A phenylalanine near the N terminus marks one end of the binding site on this target, an HTH deoR-type domain-containing protein from Candidatus Kaiserbacteria. From there the site follows a helix bearing both hydrophobic and basic side chains and reaches a loop with a tyrosine. The binder is a 91-residue minibinder that meets it with helices 2 and 3. Every structure and every effect on binding here comes from a model's assessment of a predicted interface, not from measurement.

Target sequence: MRDFLVKARVTIQDRKRKKRDKIMEALSKKNKITNDEVEKLLYISDATATRYLSVLVKEGKIQKVGTAGSGVAYTKL

Starting binder sequence: SEEEAIKSLSKSEKKAKAEEIIEMLQIMEDIMDDIMEELAELARAAAQAAEGGGGDEEEEDEEEAREMISIYRQLIKFRNEALAKLRALLA

Modelled complex:
Amino acid sequence: MRDFLVKARVTIQDRKRKKRDKIMEALSKKNKITNDEVEKLLYISDATATRYLSVLVKEGKIQKVGTAGSGVAYTKL
Amino acid sequence: SEEEAIKSLSKSEKKAKAEEIIEMLQIMEDIMDDIMEELAELARAAAQAAEGGGGDEEEEDEEEAREMISIYRQLIKFRNEALAKLRALLA
Repeated sequence: MRDFLVKARVTIQDRKRKKRDKIMEALSKKNKITNDEVEKLLYISDATATRYLSVLVKEGKIQKVGTAGSGVAYTKL
Repeated sequence: SEEEAIKSLSKSEKKAKAEEIIEMLQIMEDIMDDIMEELAELARAAAQAAEGGGGDEEEEDEEEAREMISIYRQLIKFRNEALAKLRALLA
């Protein structure tokens, strides 16, 4: 039981990591990305896109730029 | 048997074991929530690809969905087993 839960969690974490990698790949081709663009890139909700972007900010890989609201974007550090 | 082993436990041992089972149930629910989110994403991707004519990406998404569903079904089995143990401990 515990071994299965560990493997299942790793599987999910690996899928989430691949999605964060796709965001970083998009940023190597573009100067910035918005939350809406992440939603379309990954087929995810607004809340989920915000969570992925927040993880990348906390890891120091991207920074939030622009004014609050619809002017917000993210750039690669 | 597992029921006989449970009957031999002290009241404090039963409580400790029940607390461990409750923790594992929470872990299972967290993973199941993540799987449901993954399946929703795969369903959105499949709907978009169907509009665009389909291709190899649809086949890969179907294989990934089957993997997620398989994990989810096994979690249901483990959750049912854990709940049965919890009921026996608290009876």

Substitutions are always in the binder, and each mutant is made from and compared with the working design, the best so far.

L75→H alters a helix 3 leucine that rests against target F4. The mutant is a poorer predicted binder and is set aside. Histidine still reaches F4, but binder I71 loses that ring and binder I31 loses target A8. A polar imidazole probably suits this hydrophobic spot less well than leucine.

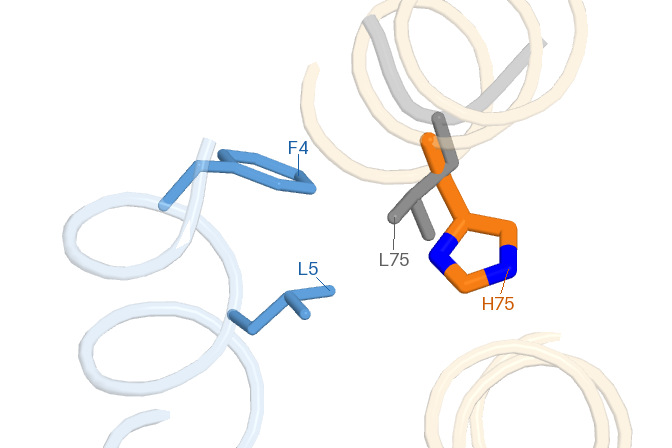
L75→H beside target F4 and L5, with the old side chain gray, the new one orange and target residues blue. These views use one predicted model apiece and draw its polar contacts as dashes; the text goes by what most predictions agree on, which may be fewer bonds.

I27→V, D34→A, E38→P and L42→I all lie in helix 2. Originally I27 contacts target R9, D34 meets target I12 and K16, E38 pairs with target R15 and K19, and binder L42 grazes R15. Predicted affinity decreases. The salt bridges from 34 and 38 vanish, and binder R44 lets go of target Y43. Proline may also distort the helix, though no single cause is isolated.

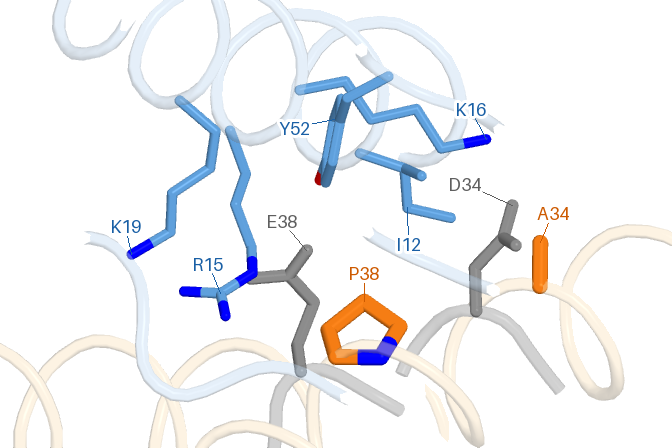
E38→P and D34→A with target I12, R15, K16, K19 and Y52.

F78→M replaces a helix 3 ring lying against target M1 and F4. Predicted binding is unchanged, so phenylalanine stays. Methionine keeps both partners and adds target L5, which suggests that an aromatic ring is not required.

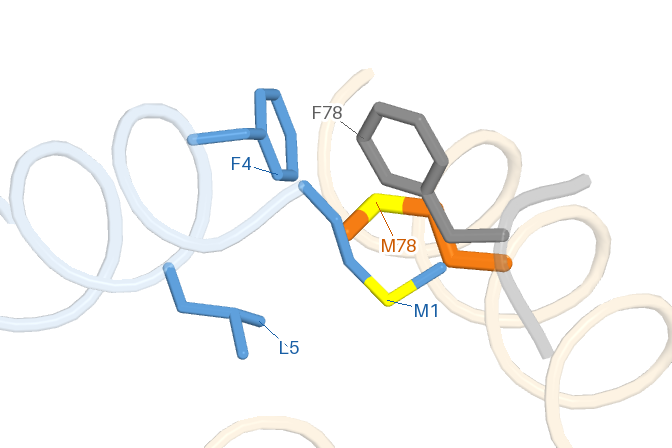
F78→M with target M1, F4 and L5.

E81→D shortens a helix 3 side chain that only brushes target M1. This mutant scores about level with the working design and is not kept. Aspartate has no lasting target contact, and the original one was probably too faint to matter.

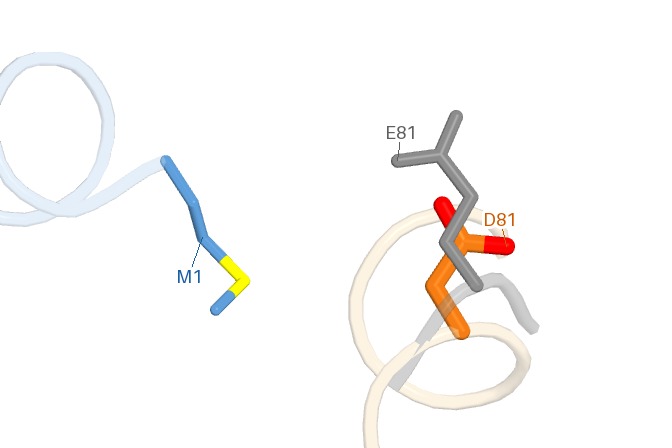
E81→D with target M1.

The next mutant combines M28→V, R44→M, E64→K and E81→W. M28 lies against target M1 and L5, R44 hydrogen-bonds to the backbone of target Y43, E64 pairs with target R15, and E81 skims M1. Predicted binding is greatly reduced. Valine misses M1, methionine cannot make the backbone bond, and lysine brings a positive charge up to R15. Any of these could outweigh the contact tryptophan makes with M1.

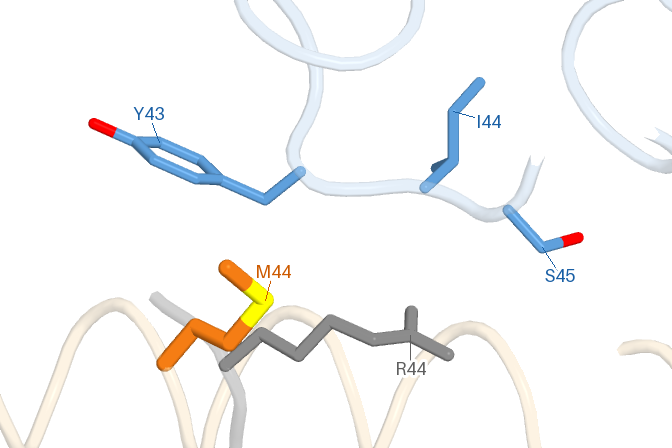
R44→M with target Y43, I44 and S45.

E38→Q removes the charge that pairs with target R15 and K19. Predicted affinity holds steady, and the working design stands. Glutamine hydrogen-bonds to target R15 and Y52, while binder R44 loses its backbone bond. The salt bridges at 38 appear replaceable.

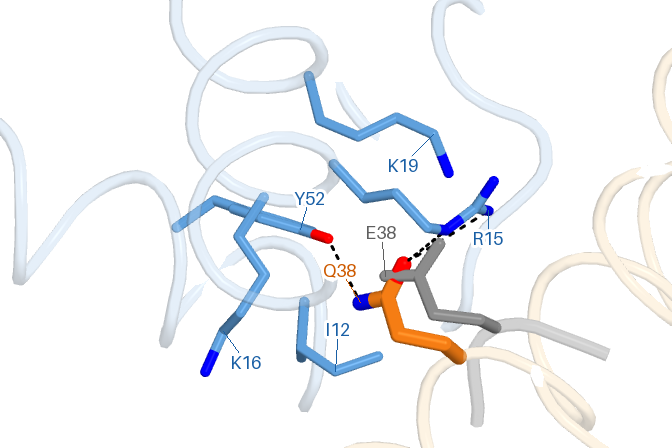
E38→Q with target I12, R15, K16, K19 and Y52.

E64→A trims away helix 3's salt bridge to target R15. The result is neither a better nor a poorer predicted binder, and is not carried forward. Alanine hardly reaches R15, but binder E38 still offers that arginine an acid, which may be enough.

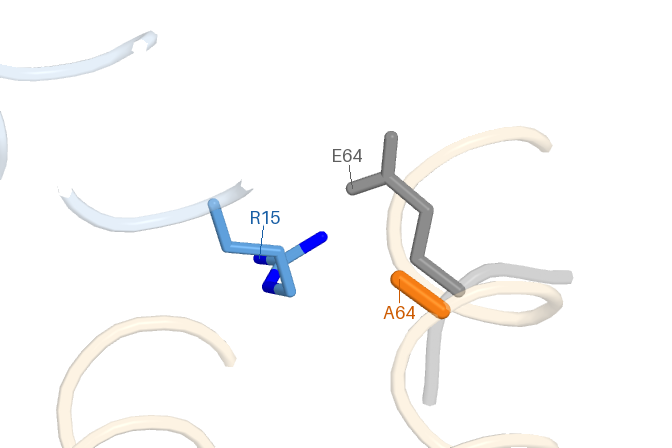
E64→A with target R15.

In helix 2, E41→S replaces a glutamate that pairs with target K19 and leans on target I44. Predicted binding is improved, and this becomes the working design. Serine hydrogen-bonds to K19 and to the backbone of target L42. Binder I35 gains target I12, while binder E37 loses its hydrogen bond to target T48. A small polar residue plausibly fits better beside the target loop than a long acid.

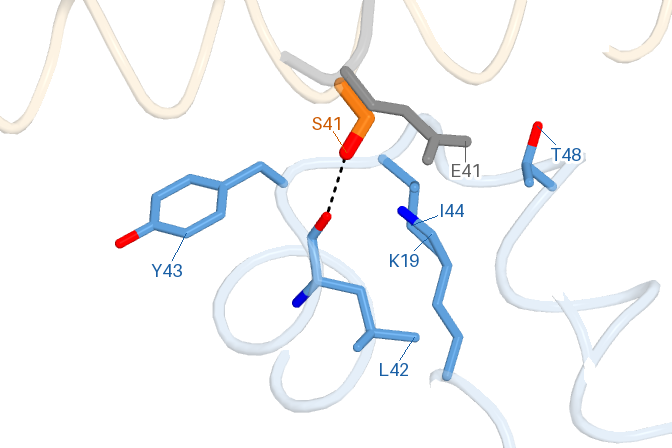
E41→S with target K19, L42, Y43, I44 and T48.

E38→D shortens the acid facing target R15 and K19. Predicted binding does not shift, and glutamate remains. Aspartate keeps both salt bridges. Binder S41 trades its hydrogen bonds for contact with target Y43, and binder E37 regains target T48, so the serine's advantage may not rest on those particular bonds.

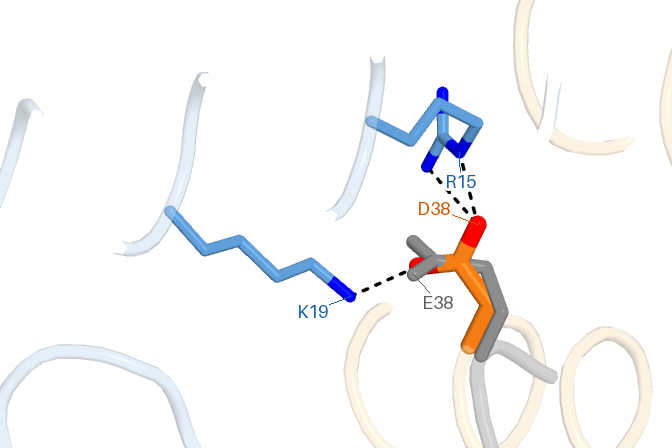
E38→D with target R15 and K19.

E38→N, A45→R, E67→D and E81→K come together. E38 bridges to target R15 and K19, A45 touches target Y43, and E67 and E81 graze target T11 and M1 respectively. The mutant scores much like the working design, which is retained. Asparagine gives up the salt bridges, but D67 forms one with R15. R45 keeps Y43 while approaching target K22, a like charge. Gains and losses may cancel, or all may be small.

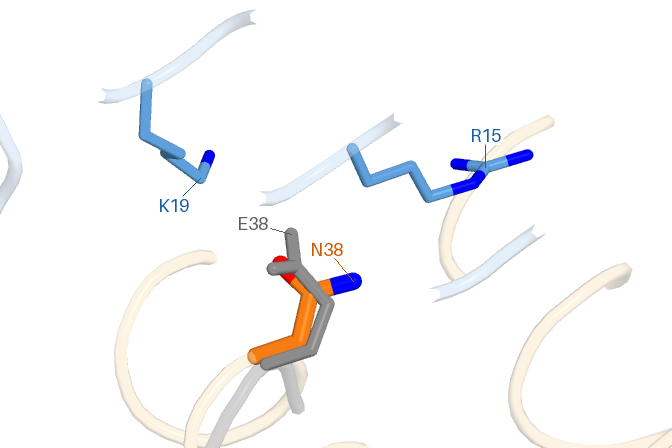
E38→N with target R15 and K19.

E20→A, E64→R, Q74→W and E81→R affect salt bridges to target R2 (from E20) and R15 (from E64), Q74's contact with target F4, and E81's faint one with target M1. Predicted affinity decreases sharply. Both bridges go, R64 sits near target R15 and K18, and although W74 touches F4, binder I71 no longer does. Since alanine at 64 is tolerated, repulsion is a likelier culprit there than the missing bridge, but the other substitutions may contribute.

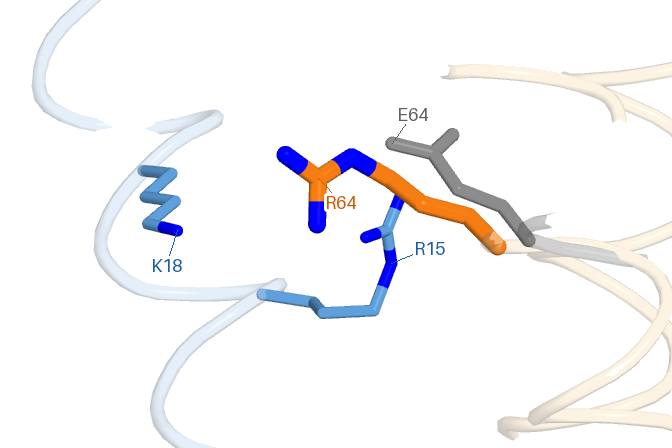
E64→R with target R15 and K18.

I27→R, M28→I, D34→E and E38→Y rework helix 2, where I27 contacts target R9, M28 covers target M1 and L5, D34 meets target I12 and K16, and E38 pairs with target R15 and K19. This is a far poorer predicted binder. E34 bridges to R9 and K16, and Y38 spreads over I12, R15 and K19. However, R27 lands near target R2, and I28 misses M1. Repulsion and lost hydrophobic contact could both be responsible.

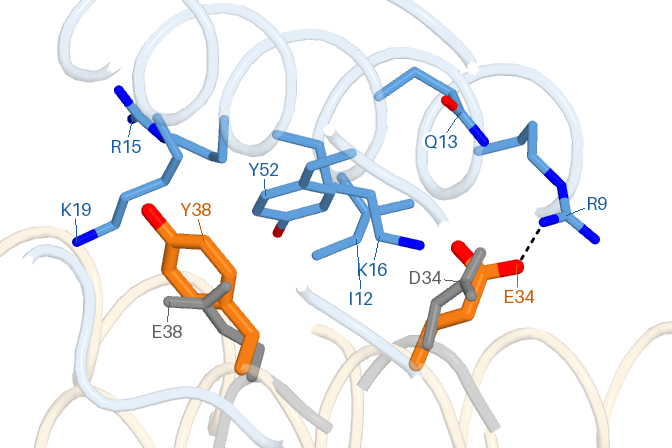
E38→Y and D34→E with target R9, I12, Q13, R15, K16, K19 and Y52.

Another mutant carries E37→D, L42→E, R44→Y and I71→M. Beforehand, E37 pairs with target R51, binder L42 skims target R15, R44 bonds to the backbone of target Y43, and I71 touches target F4. It scores far below the working design. Yet D37 keeps its bridge, E42 adds one to R15, and M71 reaches both F4 and target A8. The loss of R44's hydrogen bond is a suspect, but the contacts do not explain so large a drop.

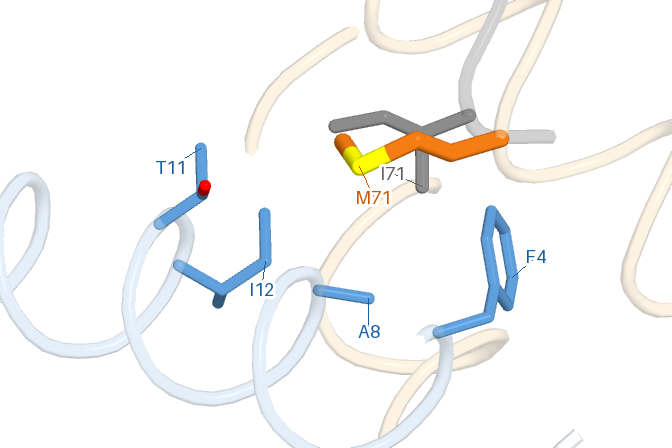
I71→M with target F4, A8, T11 and I12.

E20→A, I31→V, A45→E and L75→M change residues that contact, in order, target R2, A8 and R9, Y43, and F4. Predicted binding is essentially unchanged, and none is adopted. The R2 salt bridge disappears, V31 and E45 keep their partners, and M75 touches target L5 as well as F4. Conserving hydrophobic character at 31 and 75 seems sufficient here.

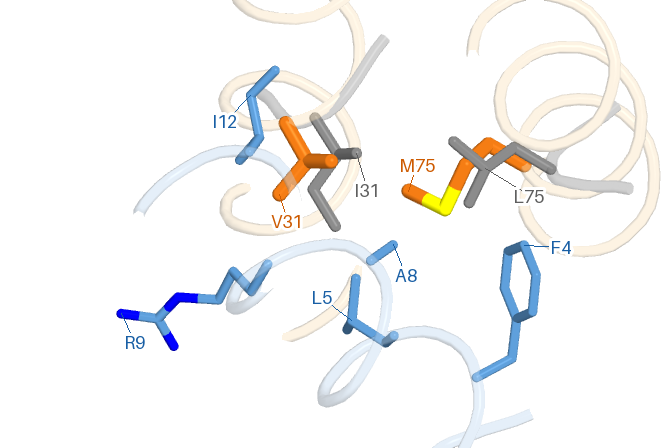
I31→V and L75→M with target F4, L5, A8, R9 and I12.

R44→F swaps out the arginine that lies along target Y43 and bonds to its backbone. Predicted binding is reduced. Phenylalanine still contacts the tyrosine but cannot donate a hydrogen bond, and binder S41 takes up a bond to that backbone instead. Arginine's length and polarity together probably suit the loop; the bond alone may not explain it, since E38→Q loses it at no predicted cost.

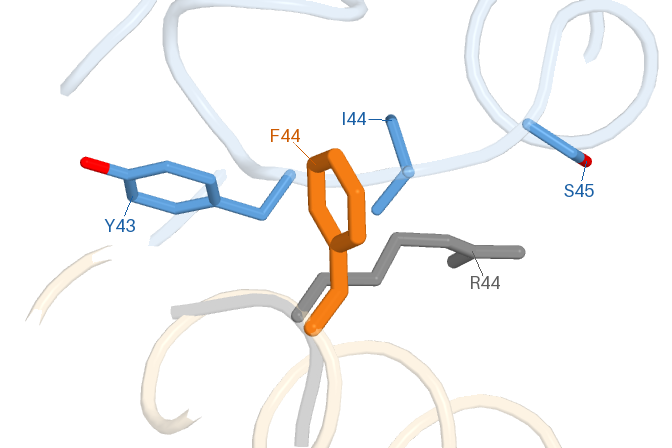
R44→F with target Y43, I44 and S45.

L75→K puts a charge where leucine meets target F4. The mutant scores far below the working design. Lysine scarcely reaches the ring, and binder M28 loses target M1. Together with the histidine and methionine variants, this points to a need for a nonpolar side chain at 75.

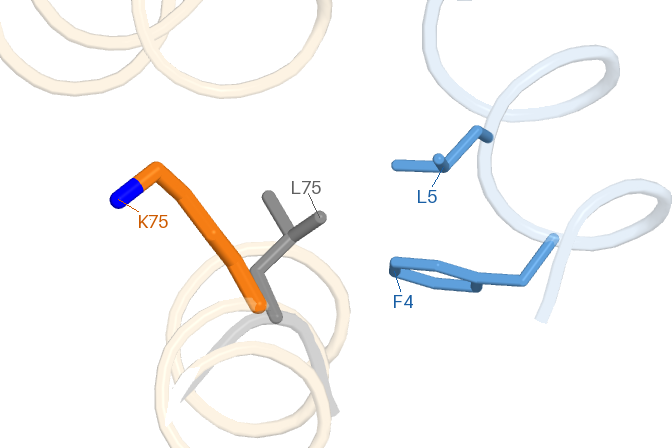
L75→K with target F4 and L5.

M24→Q, A45→L, I71→L and E81→T are introduced where M24 covers target M1 and R2, A45 touches target Y43, I71 meets target F4, and E81 brushes M1. Predicted affinity decreases. Both leucines keep their partners, with L71 adding target A8, but Q24 shifts to target L5 and T81 makes no stable contact. Uncovering M1 is a plausible cause, though not an isolated one.

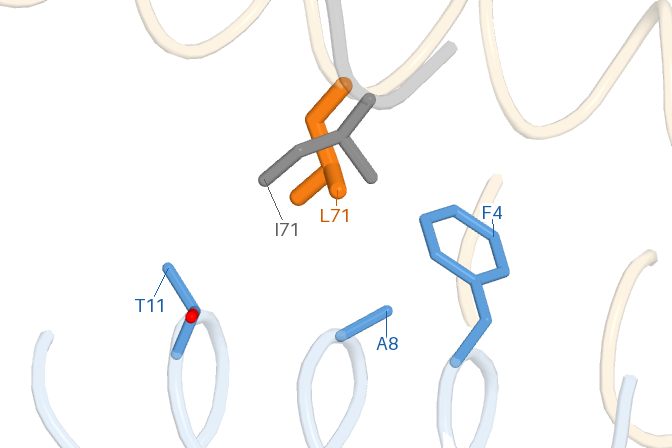
I71→L with target F4, A8 and T11.

I31→L, E38→A, E64→D and F78→D span both helices. I31 contacts target A8 and R9, E38 pairs with target R15 and K19, E64 also pairs with R15, and F78 lies against target M1 and F4. The mutant is a better predicted binder, and all four substitutions enter the working design. L31 now meets R9 and target I12, A38 touches R15, D64 keeps its bridge, and D78 contacts only M1. Binder I71 gains target T11. The helices may seat better with less bulk, but the contacts offer no clear explanation and no substitution can be credited alone.

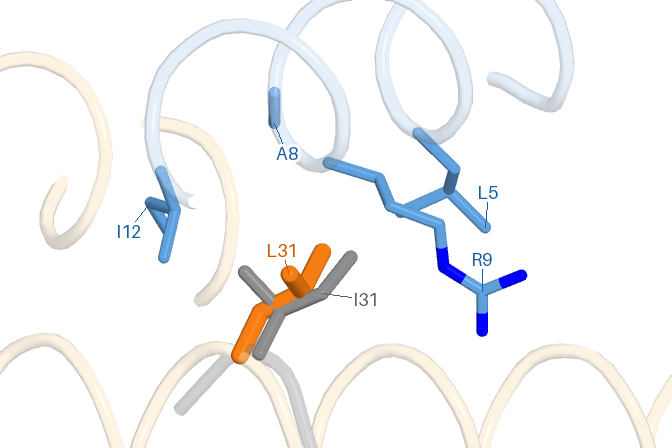
I31→L with target L5, A8, R9 and I12.

A82→Q enlarges a helix 3 residue touching target M1. Predicted affinity stays about the same, so alanine is retained. Glutamine keeps the contact, and its extra length apparently adds little.

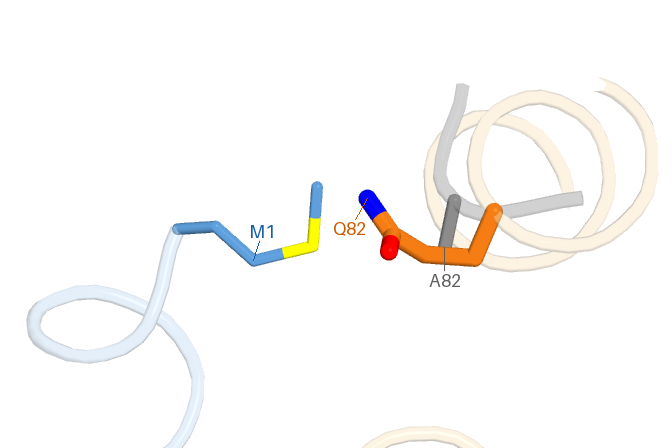
A82→Q with target M1.

The best design overall therefore carries I31→L, E38→A, E41→S, E64→D and F78→D. It is a far better predicted binder than the start, and its interface is modelled with confidence.

Final binder sequence: SEEEAIKSLSKSEKKAKAEEIIEMLQIMEDLMDDIMEALASLARAAAQAAEGGGGDEEEEDEEDAREMISIYRQLIKDRNEALAKLRALLA

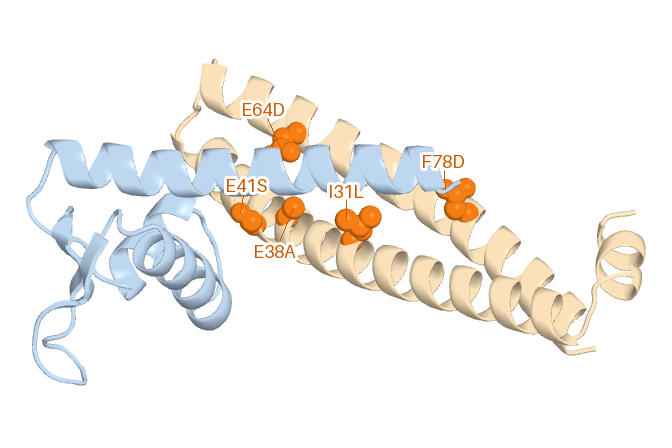
The whole final complex, with the target pale blue, the binder pale orange and side chains that differ from the start as orange spheres.

The predictions favor hydrophobic cover along the target's N-terminal helix. The clearest case is binder 75 against target F4, where leucine serves, methionine appears tolerated, and histidine or lysine is penalized. Binder I71 and Q74 share that ring, while I27, L31 and I35 cover target L5, R9 and I12. Methionines at binder 24 and 28 seem worth keeping over target M1, although the evidence comes only from combined substitutions.

At the target loop around L42 and Y43, the predictions favor a small polar serine at binder 41 and arginine, rather than a hydrophobic or aromatic residue, at 44. Acids at binder 20, 34, 37 and 64 complement target R2, K16, R51 and R15, but not every salt bridge is needed: 38 accepts small or neutral polar residues, and 64 accepts alanine. Binder 45, 78, 81 and 82 look permissive. Positive charge at binder 27 or 64, facing the target's arginines, and proline or tyrosine at 38 appear only in mutants with poorer predicted binding and are best avoided.